Student: Which surface of the ATP synthase epsilon chain from Pseudomonadota does this 82-residue minibinder cover?
Target: MRLRLTSLGEVLIDAEVKSVRAEDGSGAFGILPRHVDFLTALSVGVLTWHDTDNTAHHCAVRGGVLTVNDGDVAVATREGVVDDDLNHLESTVLASFRSRDEEEQKARLGGHQLGLRVAREILRYLNPGRGGLP
Starting binder: GKIRKNDDELSLLAIILEGKKYSKKMKILIADFIKRLIKEEDVSIIVSDPERAAKLYEVAQYNPDIEVKKNEDGSFVFSLKN

The predicted pose of the binder on its target:
Amino acid sequence: MRLRLTSLGEVLIDAEVKSVRAEDGSGAFGILPRHVDFLTALSVGVLTWHDTDNTAHHCAVRGGVLTVNDGDVAVATREGVVDDDLNHLESTVLASFRSRDEEEQKARLGGHQLGLRVAREILRYLNPGRGGLP
Amino acid sequence: GKIRKNDDELSLLAIILEGKKYSKKMKILIADFIKRLIKEEDVSIIVSDPERAAKLYEVAQYNPDIEVKKNEDGSFVFSLKN
């Protein structure tokens, strides 16, 4: 399974992987080989993947779009930080990302989690019997 | 409705589309995502990057409710049909 992770203007990861774990507005989810075609908007969170040696890798993402197309995973994010120190990502980097999103939402007259609502609708379309499952 | 420039969600989606050939089924899902983005924002969205706008325009054709207008400056405006 191929993972391609791109920030605005830069490819961060392009590698063969065994699994990907991500978070959208409905919660955490996992992607394994032969996953059905899928599209979702990512929350501020940590993207985790296991390489072919079964080593875990992490990237903090500031929102984004994730697709699964014919078993390959593509992610585009506003901002990504790859780090082996998961505690640093979860404690420091995500807090910074959430603060930046709050500042941008205040600059817009309406704050919204558009990706959350759209992701939930897409999941219902792809998995009609599972409405809103993590 | 309201016009919003440089929508990051559409820009990210255009980046996704640059690297892959997508099935017709997947393009329909992406177009539905674009429609819902416009509808929930109650806005028209301007995409100024010509390469990104062209990718999004092609996919938007898979949803008949999306109207795309090319401006004289080369930007594209995405909105819902009346």

Tutor: Mainly a face of strands and loops, including the target's L8, L39, V65, T67, A76 and R78, plus part of its helical tail. Every structure and binding outcome here is computed rather than measured. Each candidate mutates the incumbent, the best binder so far.

Student: How would a candidate with F33N and R36L compare?

Tutor: Its predicted affinity is far lower, with no reliable pose. Binder F33 sits against the target's L39, A41, V118 and I122, while R36 only grazes V118. Losing the ring probably hurts, but neither mutation is isolated.

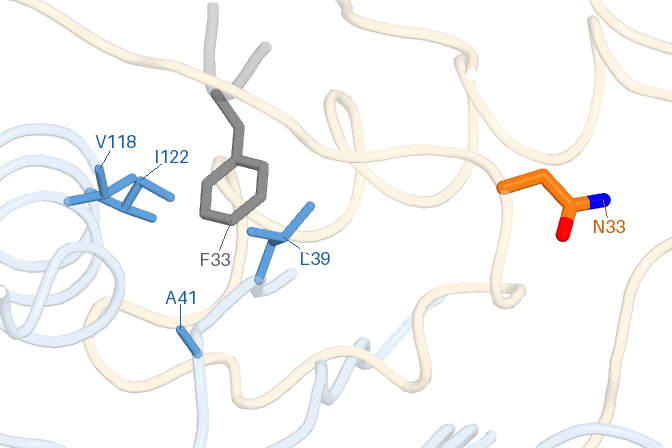
F33N overlaid on the earlier pose near L39, A41, V118 and I122, with the old side chain gray, the new orange and target residues blue. Dashes in these pictures mark polar contacts in a single prediction; the text counts only contacts that most of the models share.

Student: Briefly, K21L with Y22F?

Tutor: No real predicted effect. The pose shifts, and position 22 loses its hydrogen bond to target T67 but still touches N69. Position 21 bonds to N69 through its backbone, which leucine also supplies.

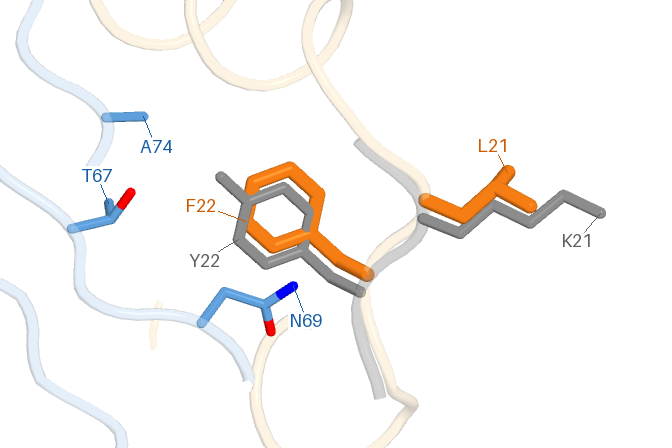
K21L and Y22F near target T67, N69 and A74.

Student: What's the verdict on Y22D with F33T?

Tutor: Unfavorable: much weaker predicted binding, and no dependable pose. The rings meeting the target's N69 and its hydrophobic patch around L39 both give way to small polar groups, so either loss could be responsible.

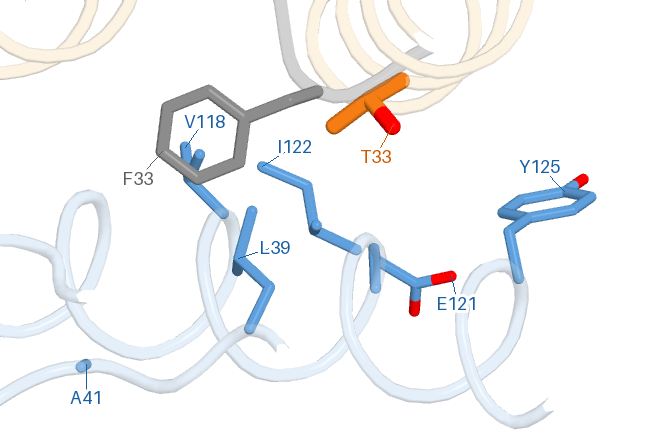
F33T near target L39, A41, V118 and I122.

Student: Suppose we make D8G and L29Q?

Tutor: Predicted affinity is comparable. Binder D8 gives up a salt bridge to target R78, but also a possible repulsion from E104. L29 leaves target L126, and glutamine just brushes D37 and F38. Neither original contact looks essential.

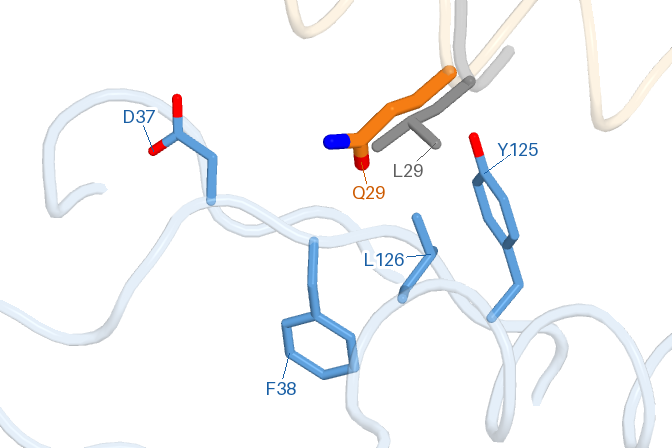
L29Q near target D37, F38 and L126.

Student: And I15E?

Tutor: It impairs predicted binding. Isoleucine in the binder's first helix rests on target T6, L8 and A76. In a shifted pose, glutamate keeps L8 and hydrogen-bonds to T6 and the G9 backbone, but loses A76. Those bonds may not repay the lost hydrophobic contact here.

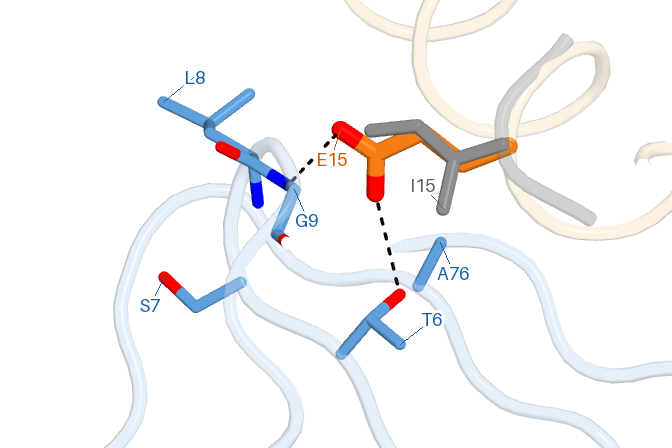
I15E near target T6, L8, G9 and A76.

Student: Where does L17R land?

Tutor: Binding is predicted to be much weaker, without a trustworthy pose. Binder L17 has no lasting target contact, so the interface doesn't explain this. Arginine might disturb the binder's own fold.

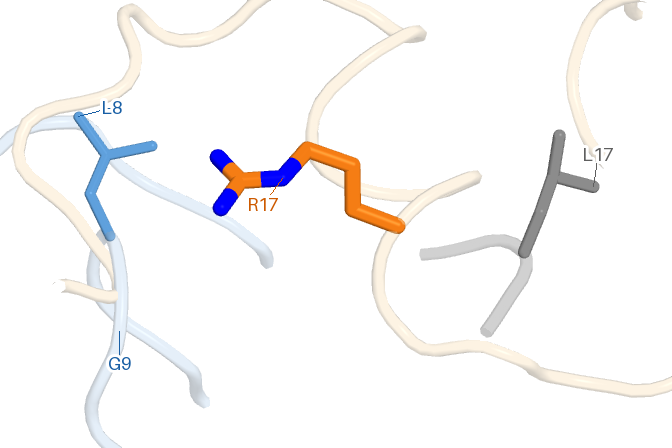
L17R overlaid on the earlier pose near target L8 and G9.

Student: How does L12E with I30T compare?

Tutor: Far lower predicted affinity, and the pose is uncertain. Binder L12 nestles among target L8, G64, A76, T77 and R78, while I30 meets L39. Both hydrophobic contacts receive polar replacements, so the blame can't be divided.

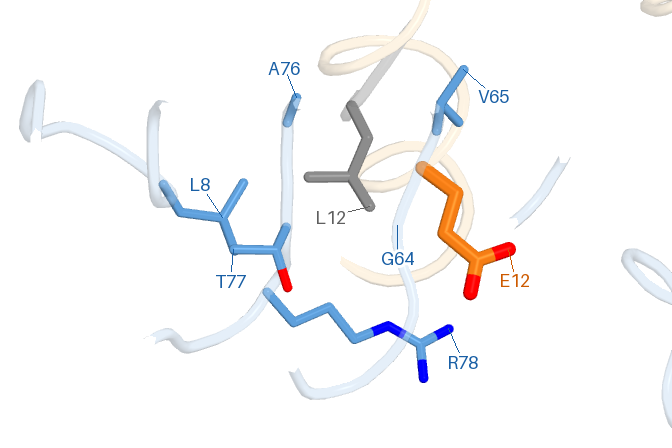
L12E overlaid on the earlier pose near target L8, G64, A76, T77 and R78.

Student: What does I16Q do?

Tutor: It impairs modelled binding. Isoleucine lies across target V65, T67 and A74 through A76. Glutamine stays there, hydrogen-bonding to T67 and the backbones of V65 and A74. Burying an amide means stripping away its water, which may cost more than those bonds return.

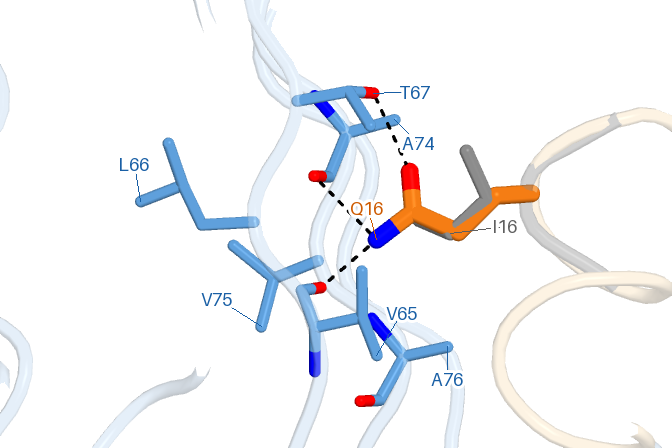
I16Q near target V65, T67, A74 and A76, with the old binder overlaid on the new pose.

Student: Your verdict on L29Q with E41S?

Tutor: Indifferent: no real predicted change. The pose moves, and these binder positions release target L126 and L114 without finding steady replacements. Those tail contacts appear dispensable.

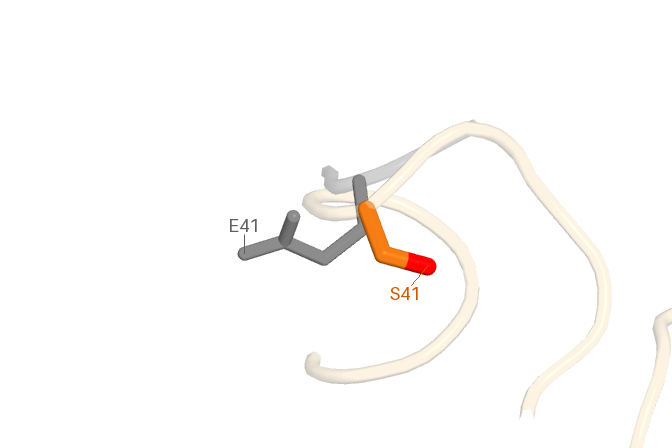
E41S with the old binder overlaid on the new pose and no target residue close enough to draw.

Student: Imagine K20R with K21Q.

Tutor: Predicted affinity is roughly unchanged. With a shift in pose, position 20 goes from skimming target D72 and A74 to skimming N69 and D72. Position 21 loses its backbone bond to N69, apparently at little cost.

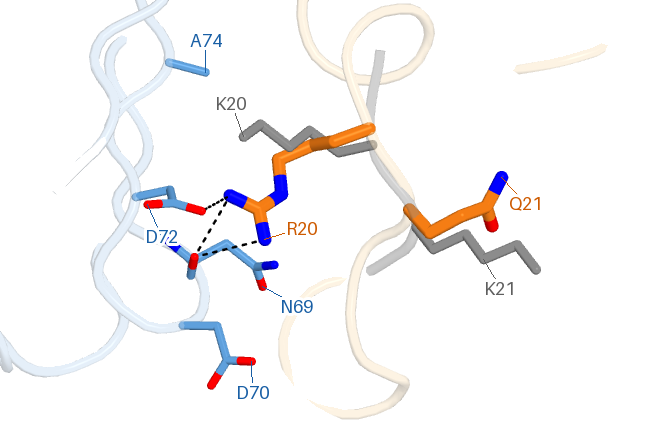
K20R and K21Q near target N69, D70, D72 and A74.

Student: And L12K?

Tutor: It impairs predicted binding and leaves no reliable pose. This isolates the binder leucine beside target L8, A76 and R78. Since the candidate with glutamate there also suffers, the site probably prefers a hydrophobic group to either charge.

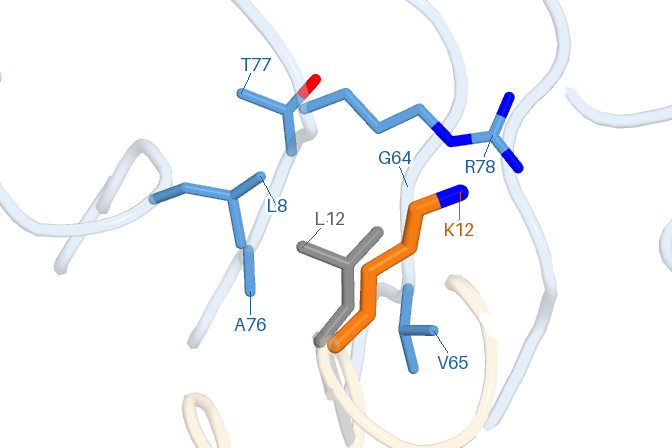
L12K overlaid on the earlier pose near target L8, A76, T77 and R78.

Student: How do you judge K21N?

Tutor: No real change in expected binding. The backbone bond to target N69 fades to a glancing contact, again suggesting that this binder loop position is tolerant.

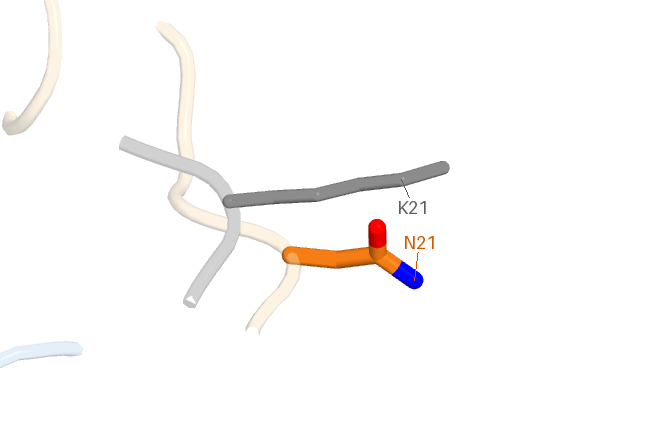
K21N, with no target residue close enough to draw.

Student: What if the only difference is F33Y?

Tutor: Predicted affinity is higher, and this becomes the incumbent. The ring keeps target L39 and A41 while trading V118 and I122 for V65. Tyrosine preserves the aromatic surface and may sit better against the strands, though no hydrogen bond explains the gain.

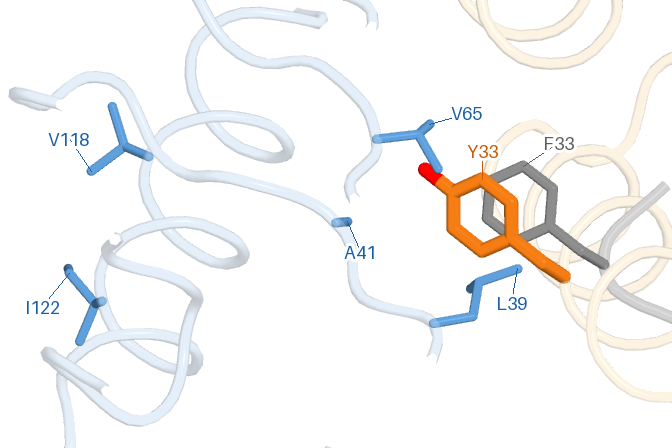
F33Y near target L39, A41, V65, V118 and I122.

Student: Briefly, Y22P?

Tutor: It improves predicted binding and joins F33Y in the incumbent. Proline loses the hydrogen bond to target T67 and hardly reaches N69. However, binder K20 now meets target D72, S23 bonds to N69, and K25 meets D37. Proline restricts the backbone, so it may hold the loop where its neighbors can engage.

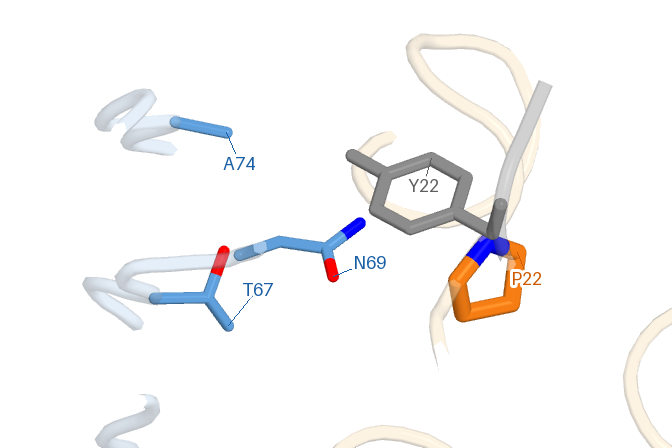
Y22P near target T67, N69 and A74.

Student: What's the verdict on R36A with E40I?

Tutor: Indifferent in the predictions, so neither is kept. Neither original side chain holds the target steadily in the incumbent. Alanine grazes target I122, and isoleucine lies against R117, V118 and E121. Extra contact with the tail seems to buy little.

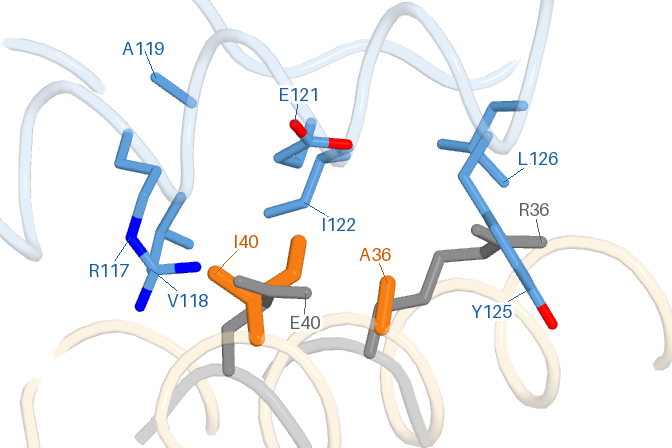
R36A and E40I near target R117, V118, E121 and I122.

Student: How would S23V with I30M compare?

Tutor: Higher predicted affinity, and both enter the incumbent. Valine drops serine's side-chain bonds to target D37 and N69, keeps the backbone bond to N69 and touches D70. Methionine retains target L39, while binder M26 gains D37 and F38. The fit may be snugger, but neither mutation earns the credit alone.

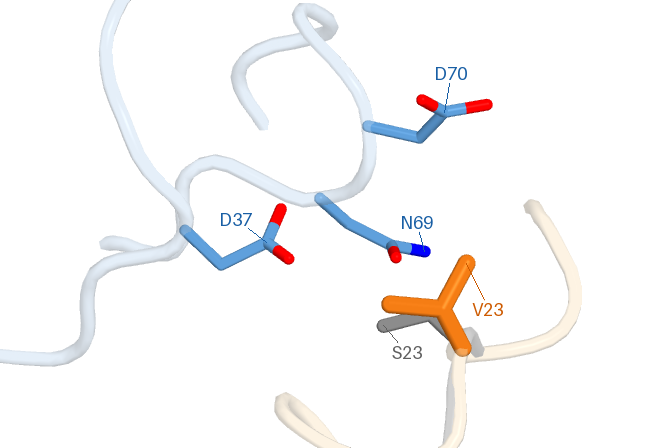
S23V near target D37, N69 and D70.

Student: What about I15E with L29I?

Tutor: No real predicted effect, so the incumbent stays. Glutamate again bonds to target T6 and G9, this time keeping A76 as well as L8. Position 29 moves from target F38 to D37 and L39. Retaining A76 might explain why I15E is tolerated now, but L29I or the mutations carried forward could be compensating.

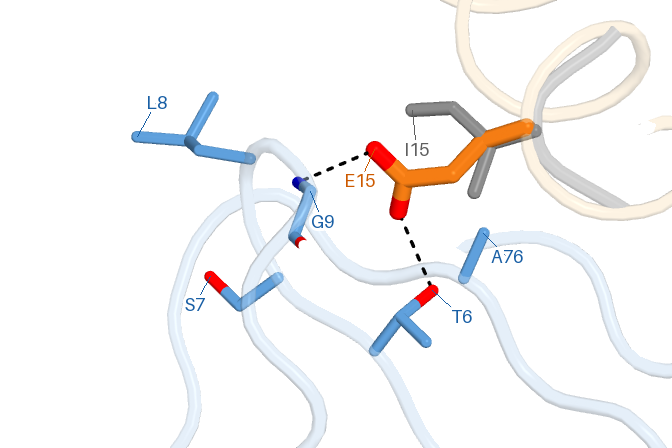
I15E near target T6, L8, G9 and A76, with the old binder overlaid on the new pose.

Student: And the verdict on M30Y?

Tutor: Unfavorable: weaker predicted binding. Tyrosine keeps methionine's contact with target L39 and adds T67, so lost contact doesn't explain it. A bulky, rigid ring may fit less comfortably than isoleucine or methionine.

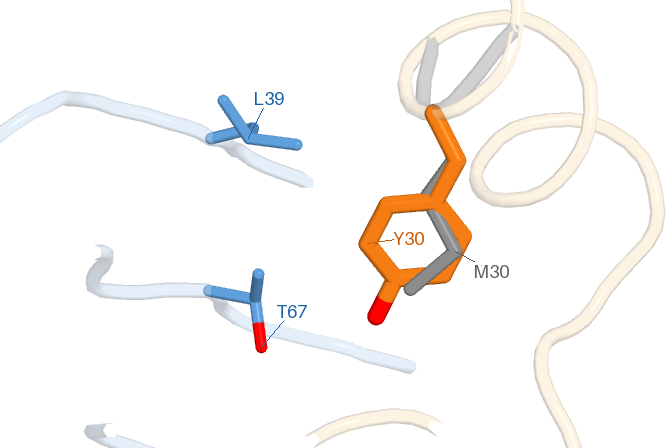
M30Y near target L39 and T67, with the old binder overlaid on the new pose.

Student: Which design comes out best?

Tutor: The one carrying Y22P, S23V, I30M and F33Y, with a confidently modelled interface and far better predicted binding than the start.
Final binder: GKIRKNDDELSLLAIILEGKKPVKKMKILMADYIKRLIKEEDVSIIVSDPERAAKLYEVAQYNPDIEVKKNEDGSFVFSLKN

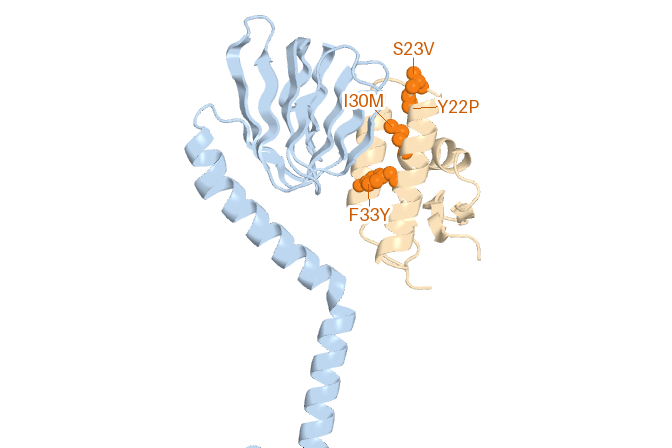
The final complex, with the target pale blue, the binder pale orange and the mutated side chains as orange spheres.

Student: So what does this target want from a binder?

Tutor: The predictions favor hydrophobic coverage of its strands. In the binder's first helix, that means L12 and I16 against the target's surface from V65 to R78, with I15 the safer choice beside T6 and L8. In the second helix, they favor tyrosine at 33 against target L39 and V65, and an aliphatic or methionine side chain at 30. Binder M26 also makes broad contact, though it is never varied.

Between the helices, they favor proline at 22, with V23, adopted alongside M30, holding target N69 through its backbone. Salt bridges from binder D8 and E9 to target R78, and from K20 to D72, line the edges, although D8 appears replaceable. Positions 21 and 29 seem tolerant, and tail contacts add little.

They argue against charge at 12, glutamine at 16, arginine at 17, tyrosine at 30 and, less certainly, small polar residues at 33. On this surface, added hydrogen bonds are not predicted to make up reliably for lost hydrophobic fit.